Designing a minibinder against a Pontibacillus litoralis peptidase

Target peptidase sequence: MYLALSTILVFSSFQTADAYVREGWKFYSKNMTYKWGNRLDDCSSCTIKTGWINSTSAWKNSNGMNLYYHKNSVNILNSWSEKSSTYYGRMTTTYNKTTKIVTKLKGEINAGNTNITKRNVAKSTAVHEWGHAMGIGHNSGNSIMNSNRNRTKVHNPTTDDKPC

Starting binder sequence: DNGIVIGEDEDLVPLEDVREHIRKIKGQEGFKVYAKILSYDKKTGKYNVDIYIEVIKNGVKVIYIKAVDVTKEELKELLSQ

Co-folded model of the target and the binder:
């Protein structure tokens, strides 16, 4: 432990990160499916479901990625509910350690967040979470992957948001 | 399976969520905390940082990645676990 920490501290102390930082995993294909989780399956037009749907169009328009519904997908898009004004979404990515290929996804948006009732915020959150699934890390630029972005204004990928 | 890794990425979270998560899993197998600084905001005196929290659960490496805005002293606190 201490050797790895010492090495990291020597090289990484307080430097500004690049605008694009990779997570280290990737999709095998430009065609990835999803299905709805139990909290979204029953909602026909809720803001979170619409946000997820709009996010797939945003990525298609940006880089040609095809993210589409299939009832038998292992990849789940869902919501959870935790009262918060600052907790938006999360992406759980399962990947093979050796190949770095994603094998399963669970994307979730917080229905308990008071800001999620705004469509652009829900979309911004969903687009951001797909970025994590594609292996794109957070950055400091004018990008969907900036955790401090204005979520009402930034809700589409930029040219700096390239998947692996 | 030992060939599987699970990454859980979160958008920006409050500092207390990071503190609570570390407190809950500190001491578990494979526990480590490290960070990547993304930017510094001169107006607030805070760093935007990805905090990585690793554990091993049932032979599977799990990495929690939480973005947080912290002062230098708060970052030192988180990394001193």
């Amino acid at each position: 432990m201490y050797l790895a920490l010492s090495t990291i501290l020597v090289f990484s102390s307080f430097q500004t990160a690049d605008a694009y930082v990779r997570e280290g995993w990737k999709f095998y294909s430009k065609n990835m499916t999803y299905k709805w989780g139990n909290r979204l399956d029953d909602c026909s037009s809720c803001t979170i479901k619409t946000g997820w749907i709009n996010s797939t169009s945003a990525w298609k328009n940006s880089n040609g990625m095809n993210l589409y519904y299939h009832k038998n997908s292992v990849n789940i898009l869902n919501s959870w509910s935790e009262k918060s004004s600052t907790y938006y979404g999360r992406m759980t990515t399962t990947y093979n350690k050796t190949t770095k290929i994603v094998t399963k996804l669970k994307g979730e948006i917080n229905a308990g967040n008071t800001n999620i009732t705004k469509r652009n915020v829900a979309k911004s959150t969903a687009v951001h979470e797909w970025g994590h699934a594609m292996g794109i890390g957070h950055n400091s630029g004018n990008s969907i992957m900036n955790s401090n972005r204005n979520r009402t204004k930034v809700h589409n990928p930029t040219t700096d948001d390239k998947p692996c | 399976d030992n060939g599987i890794v699970i990454g859980e990425d979160e958008d920006l979270v409050p500092l207390e969520d990071v503190r609570e998560h570390i407190r809950k899993i500190k001491g578990q197998e494979g526990f480590k905390v490290y960070a990547k600084i993304l930017s510094y905001d001169k107006k607030t005196g805070k760093y935007n940082v990805d905090i990585y929290i690793e554990v091993i659960k049932n032979g599977v490496k799990v990495i929690y990645i939480k973005a947080v805005d912290v002062t230098k002293e708060e970052l030192k606190e988180l990394l001193s676990q």

All structures and outcomes here came from computational predictions assessed at the interface, not from measurements.

Round 1. Two binder mutations, I to Q at position 6 and E to K at position 10, scored below the starting design, which remained the parent (the best design so far). On strand 1, I6 had only grazed the target, whereas Q6 met target R90 and hydrogen-bonded to T92. In the following loop, K10 still touched target Y87 but lost the glutamate's hydrogen bond to it and its contact with R90. The binder also docked differently, so neither mutation could be singled out.

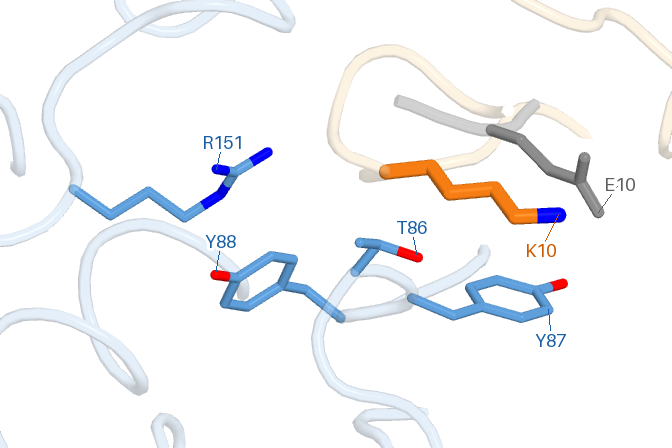
E to K at position 10 near target Y87 and R151, with the old binder laid onto the new pose, the old side chain gray, the new one orange and target residues blue. These views use one predicted model apiece and draw its polar contacts as dashes; the description keeps to bonds found in a majority of the models.

Round 2. Changing G to V at position 3 and G to E at position 7 scored above the parent, and both were kept. On strand 1, the glycines had made backbone hydrogen bonds to target K97 and T93. Now V3 rested against target T94 and Y95, and E7 against target R90. The backbone bonds to target K97 and Y95 passed from binder positions 3 and 5 to positions 2 and 4, suggesting that the strand had slid by one residue into a more favorable pairing.

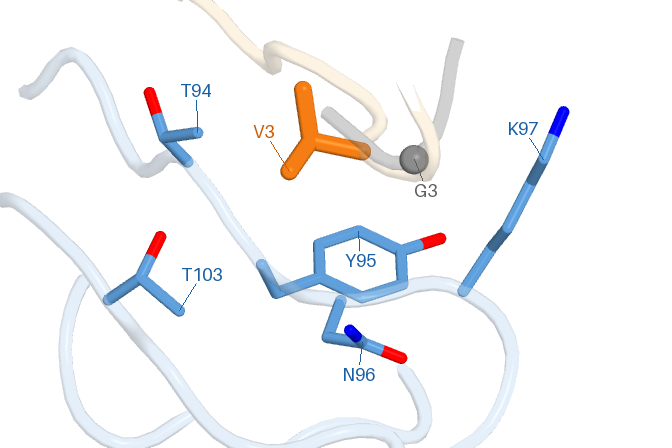
G to V at position 3 near target T94, Y95 and K97, with the old binder laid onto the new pose.

Round 3. With I to F at position 37 and D to M at position 50, the design scored about level with the parent, which stayed. On strand 2, F37 reached target L9, where isoleucine had made only glancing contacts. On strand 3, M50 lost the aspartate's hydrogen bond to target H138 but lay against both H138 and V21. The gains and losses may have cancelled.

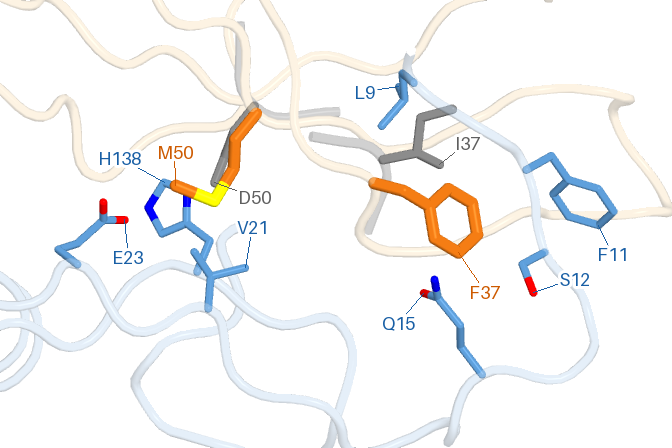
I to F at position 37 and D to M at position 50, with target L9, V21 and H138.

Round 4. The pair L to Q at position 38 and L to M at position 79 scored much like the parent and was dropped. On strand 2, Q38 loosened the leucine's contact with target H138, which suggested that this contact contributed little. Position 79, in helix 2, only skimmed the target with either side chain.

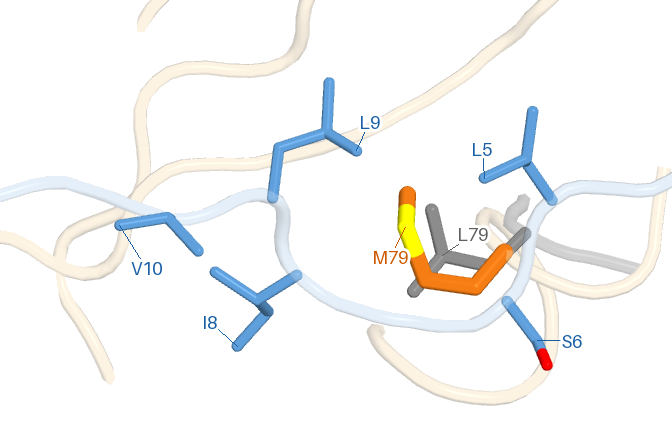
L to M at position 79, with target S6 and I8.

Round 5. Mutating I to K at position 6 and A to I at position 35 left the score about even, and the parent stood. K6 lost the isoleucine's contact with target Y95 but still touched W25 and kept the backbone bond to T93. Lysine's long hydrocarbon stem may have partly stood in for isoleucine. Position 35, on strand 2, had little target contact before or after.

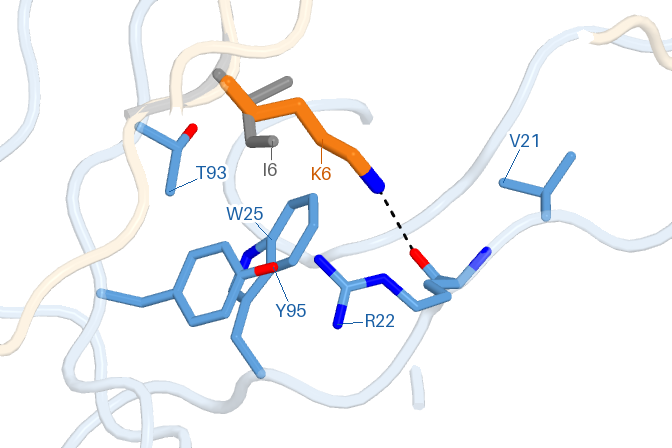
I to K at position 6, with target W25, T93 and Y95.

Round 6. A variant with N to H at position 2 and I to T at position 37 scored far below the parent. Near the binder's N terminus, N2 had hydrogen-bonded to target N96, T98 and the backbone of K97. In a different pose, H2 instead lay among target W25, M91, T93 and H132, while T37 had no consistent contact. Losing the anchor at position 2 was a plausible cause, although a polar T37 might also have disturbed the binder's fold.

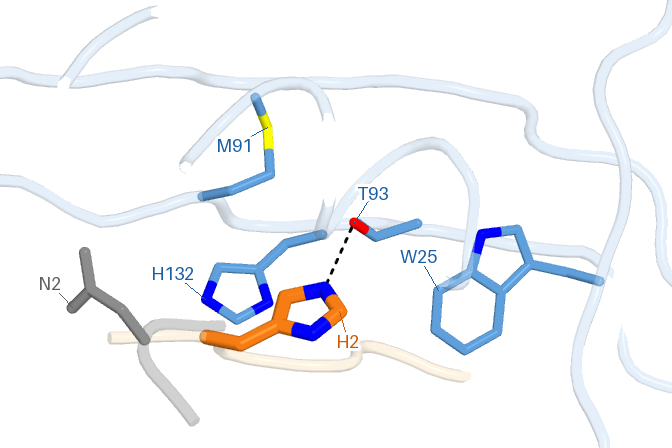
N to H at position 2 near target W25, M91 and H132, with the old binder laid onto the new pose.

Round 7. On its own, L to M at position 38 scored on a par with the parent and was not kept. Both side chains leaned on target H138, as suited an exchange between similarly sized nonpolar residues.

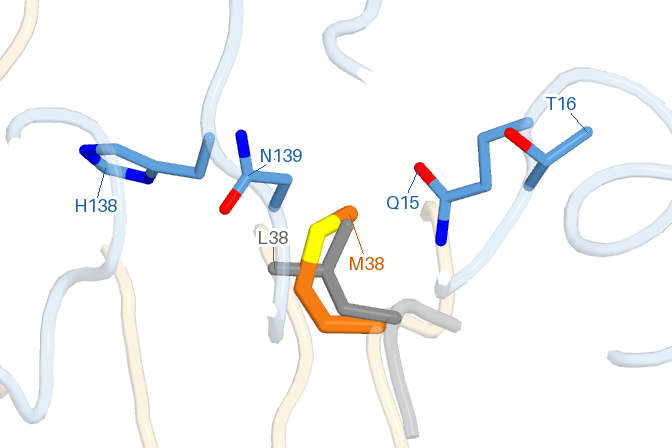
L to M at position 38, with target H138 and N139.

Round 8. Combining I to K at position 4 with E to D at position 8 put the score far below the parent's. I4 had rested against target Y95 and K97, and E8 had hydrogen-bonded to target H132. Both had also paired with the target's backbone. The variant could not be placed reliably, so its contacts offered no explanation. A new charge at one end of strand 1 and a shorter acid at the other may have upset the pairing.

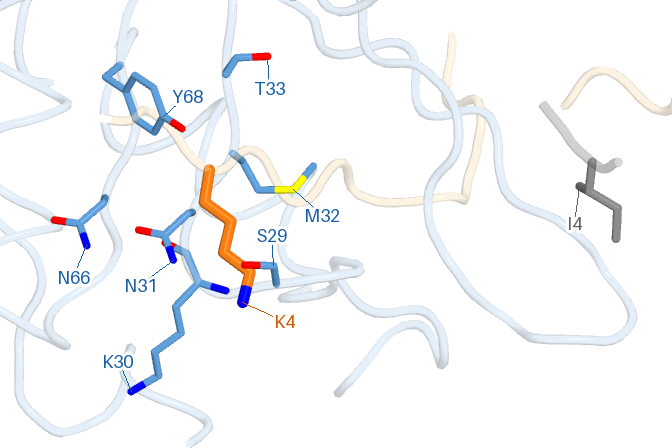
I to K at position 4, with target K30, N31 and Y68 and the variant laid onto the earlier design's pose.

Round 9. The mutations I to L at position 6 and D to T at position 17 scored far below the parent. L6 kept the backbone bond to target T93 and the contact with Y95, but exchanged target W25 for V21. In helix 1, T17 lost the aspartate's hydrogen bond to target Y87, and the pose shifted. Either loss could have mattered.

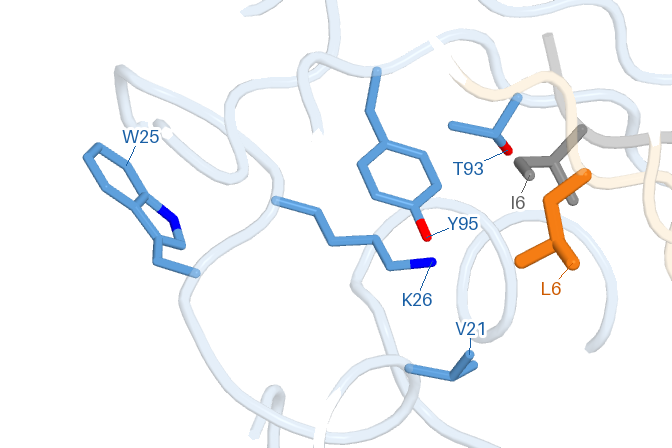
I to L at position 6, with target V21, W25 and Y95.

Round 10. After V to P at position 3, the score roughly matched that of the parent, which was retained. Proline only brushed target T94 and Y95, where valine had sat closely, so valine's contacts appeared dispensable.

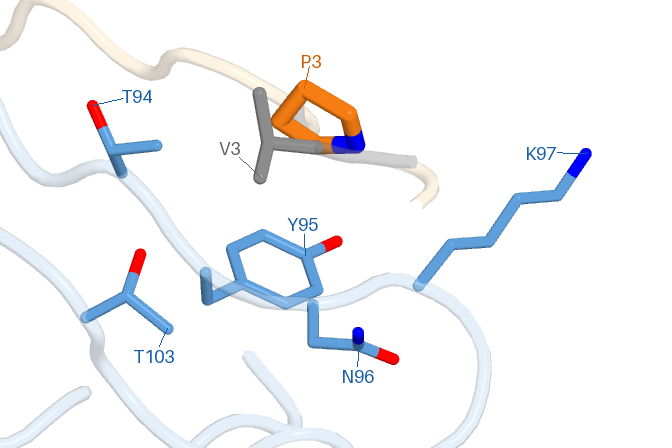
V to P at position 3, with target T94 and Y95.

Round 11. Together, E to Y at position 10 and D to W at position 11 scored below the parent. In the loop after strand 1, E10 had formed salt bridges with target R149 and R151, and D11 with target R151. Y10 instead lay against target H128 and H132, and W11 along target T86 to G89. Aromatic contact apparently did not repay the lost charge pairing.

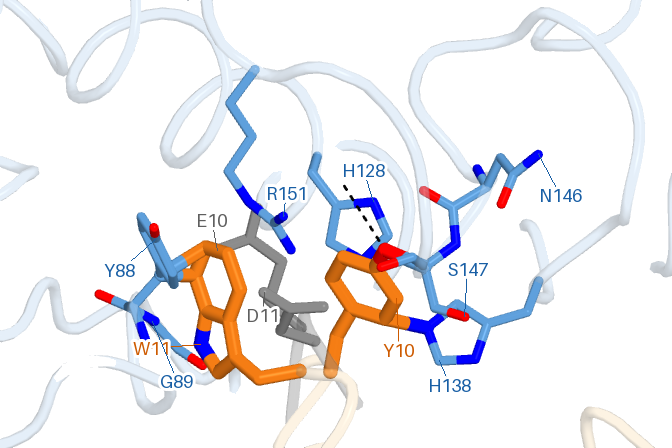
E to Y at position 10 and D to W at position 11, with target Y88, H128 and R151.

Round 12. A single mutation, N to R at position 48, scored above the parent and was carried forward. This strand 3 residue went from grazing target S147 and N148 to grazing N146 and N148, while binder E10 lost hydrogen bonds to target G89 and H138. The contacts did not explain the gain.

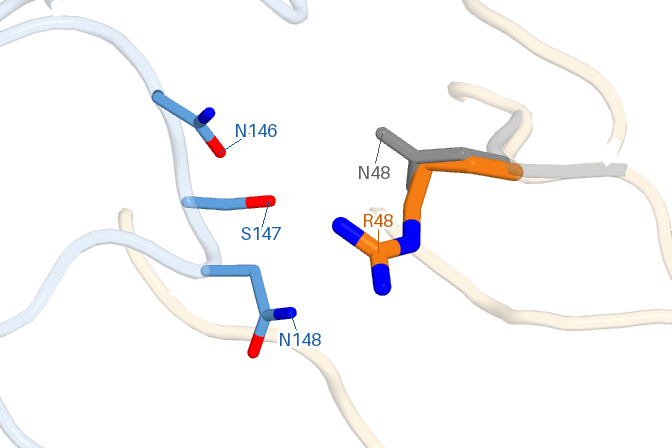
N to R at position 48, with target N146, S147 and N148.

Round 13. Introducing V to E at position 3 and V to I at position 13 scored about the same as the parent, and neither was adopted. E3 stayed against target T94, left Y95 and hydrogen-bonded to T103. In the loop, I13 touched target Y87 as valine had, so its extra carbon seemed to add little.

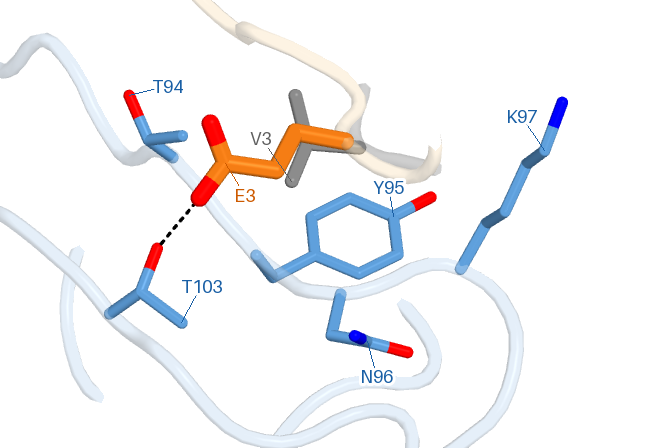
V to E at position 3, with target T94, Y95 and T103.

Round 14. With E to F at position 8 and D to N at position 11, the variant scored above the parent and replaced it. E8 had hydrogen-bonded to target H132 but held a negative charge near target E23. F8 kept the backbone bond to target M91 and nestled among E23, W25, H132, G137 and H138. N11 retained the aspartate's contacts and added a hydrogen bond to the backbone of target T86. Binder K36 also gained a salt bridge to target E23. Removing repulsion and filling a ring-lined pocket probably helped, though neither mutation was tested alone.

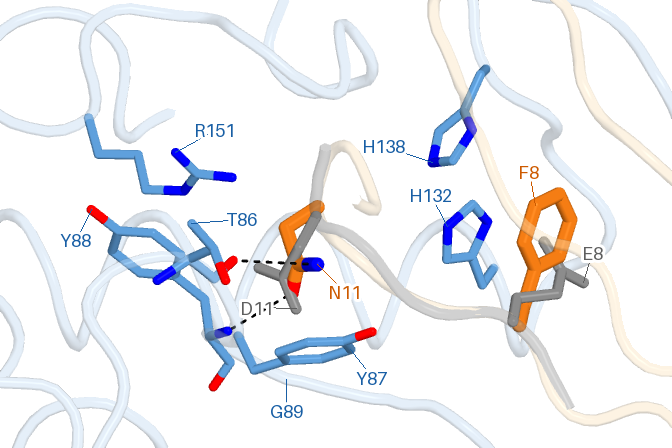
E to F at position 8 and D to N at position 11, with target T86, Y88, H132 and H138.

Round 15. The mutation E to N at position 10 scored far below the parent. Glutamate had bridged to target R149 and R151 while lying against G89, T125, H128 and E129. The shorter, neutral asparagine moved to target T86 and Y87. As the pose shifted, binder N2 and I4 lost their backbone bonds to the target, suggesting that E10 had helped hold the whole strand in register.

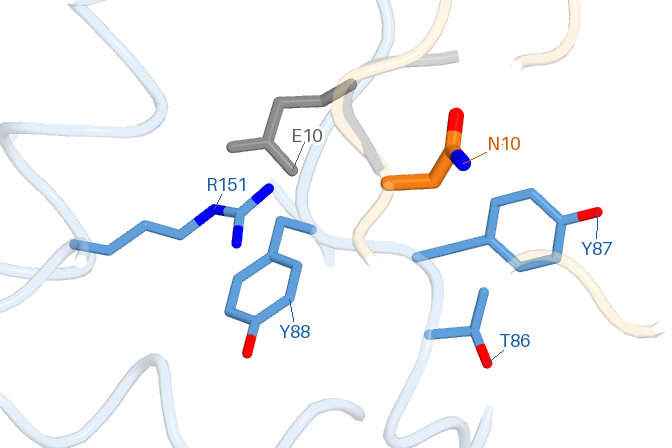
E to N at position 10 near target T86, Y87 and R151, with the old binder laid onto the new pose.

Round 16. Pairing F to W at position 8 with D to T at position 17 gave a score below the parent's. W8 kept the phenylalanine's contacts except that with target E23, T17 lost the hydrogen bond to target Y87, and the pose shifted. Both rounds containing T17 had fallen short, which pointed to that bond, although the larger ring could also have contributed.

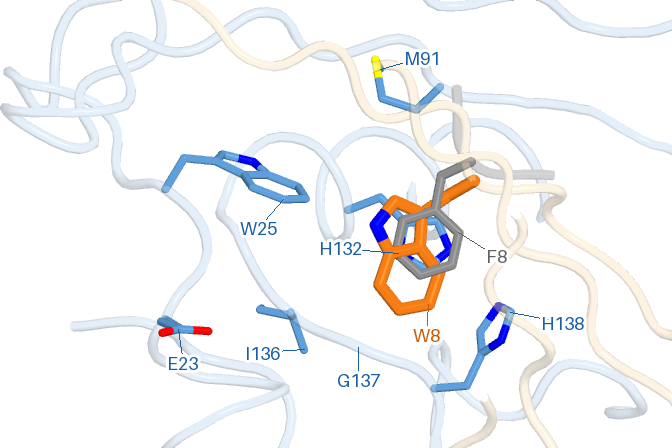
F to W at position 8, with target E23, W25, H132 and H138.

The best design came from round 14 and scored far above the start, with a confidently predicted interface. It carried the new residues V3, E7, F8, N11 and R48.

Final binder sequence: DNVIVIEFDENLVPLEDVREHIRKIKGQEGFKVYAKILSYDKKTGKYRVDIYIEVIKNGVKVIYIKAVDVTKEELKELLSQ

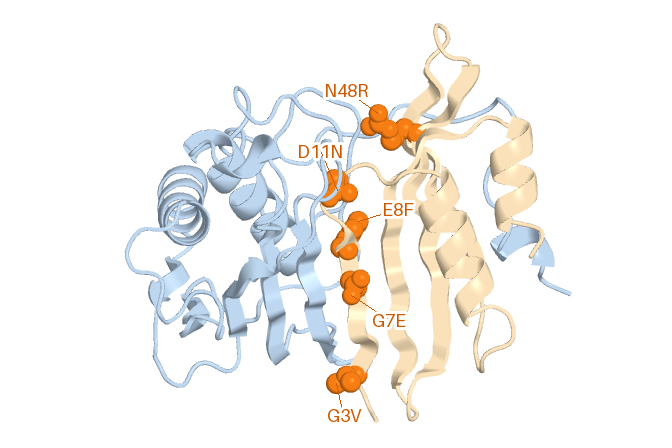
The final complex, with the target pale blue, the binder pale orange and side chains that differ from the start as orange spheres.

Overall, the predictions favored a binder strand paired with the target's backbone from G89 to K97. Along it, they favored a hydrogen-bonding N2, a nonpolar I4, a position 6 side chain that reached target W25 and, tested together with N11, a phenylalanine at position 8 beside target W25 and H132. The clearest preference was for glutamate at position 10, facing target R149 and R151. Binder D17, bonded to target Y87, appeared worth keeping, and R48 helped for unclear reasons, while positions 3, 13 and 38 tolerated the mutations tried. For predicted binding, the changes to avoid were removing the charge at position 10 and, less certainly because they came in pairs, introducing H2 with T37, K4 with D8, or T17 with either L6 or W8.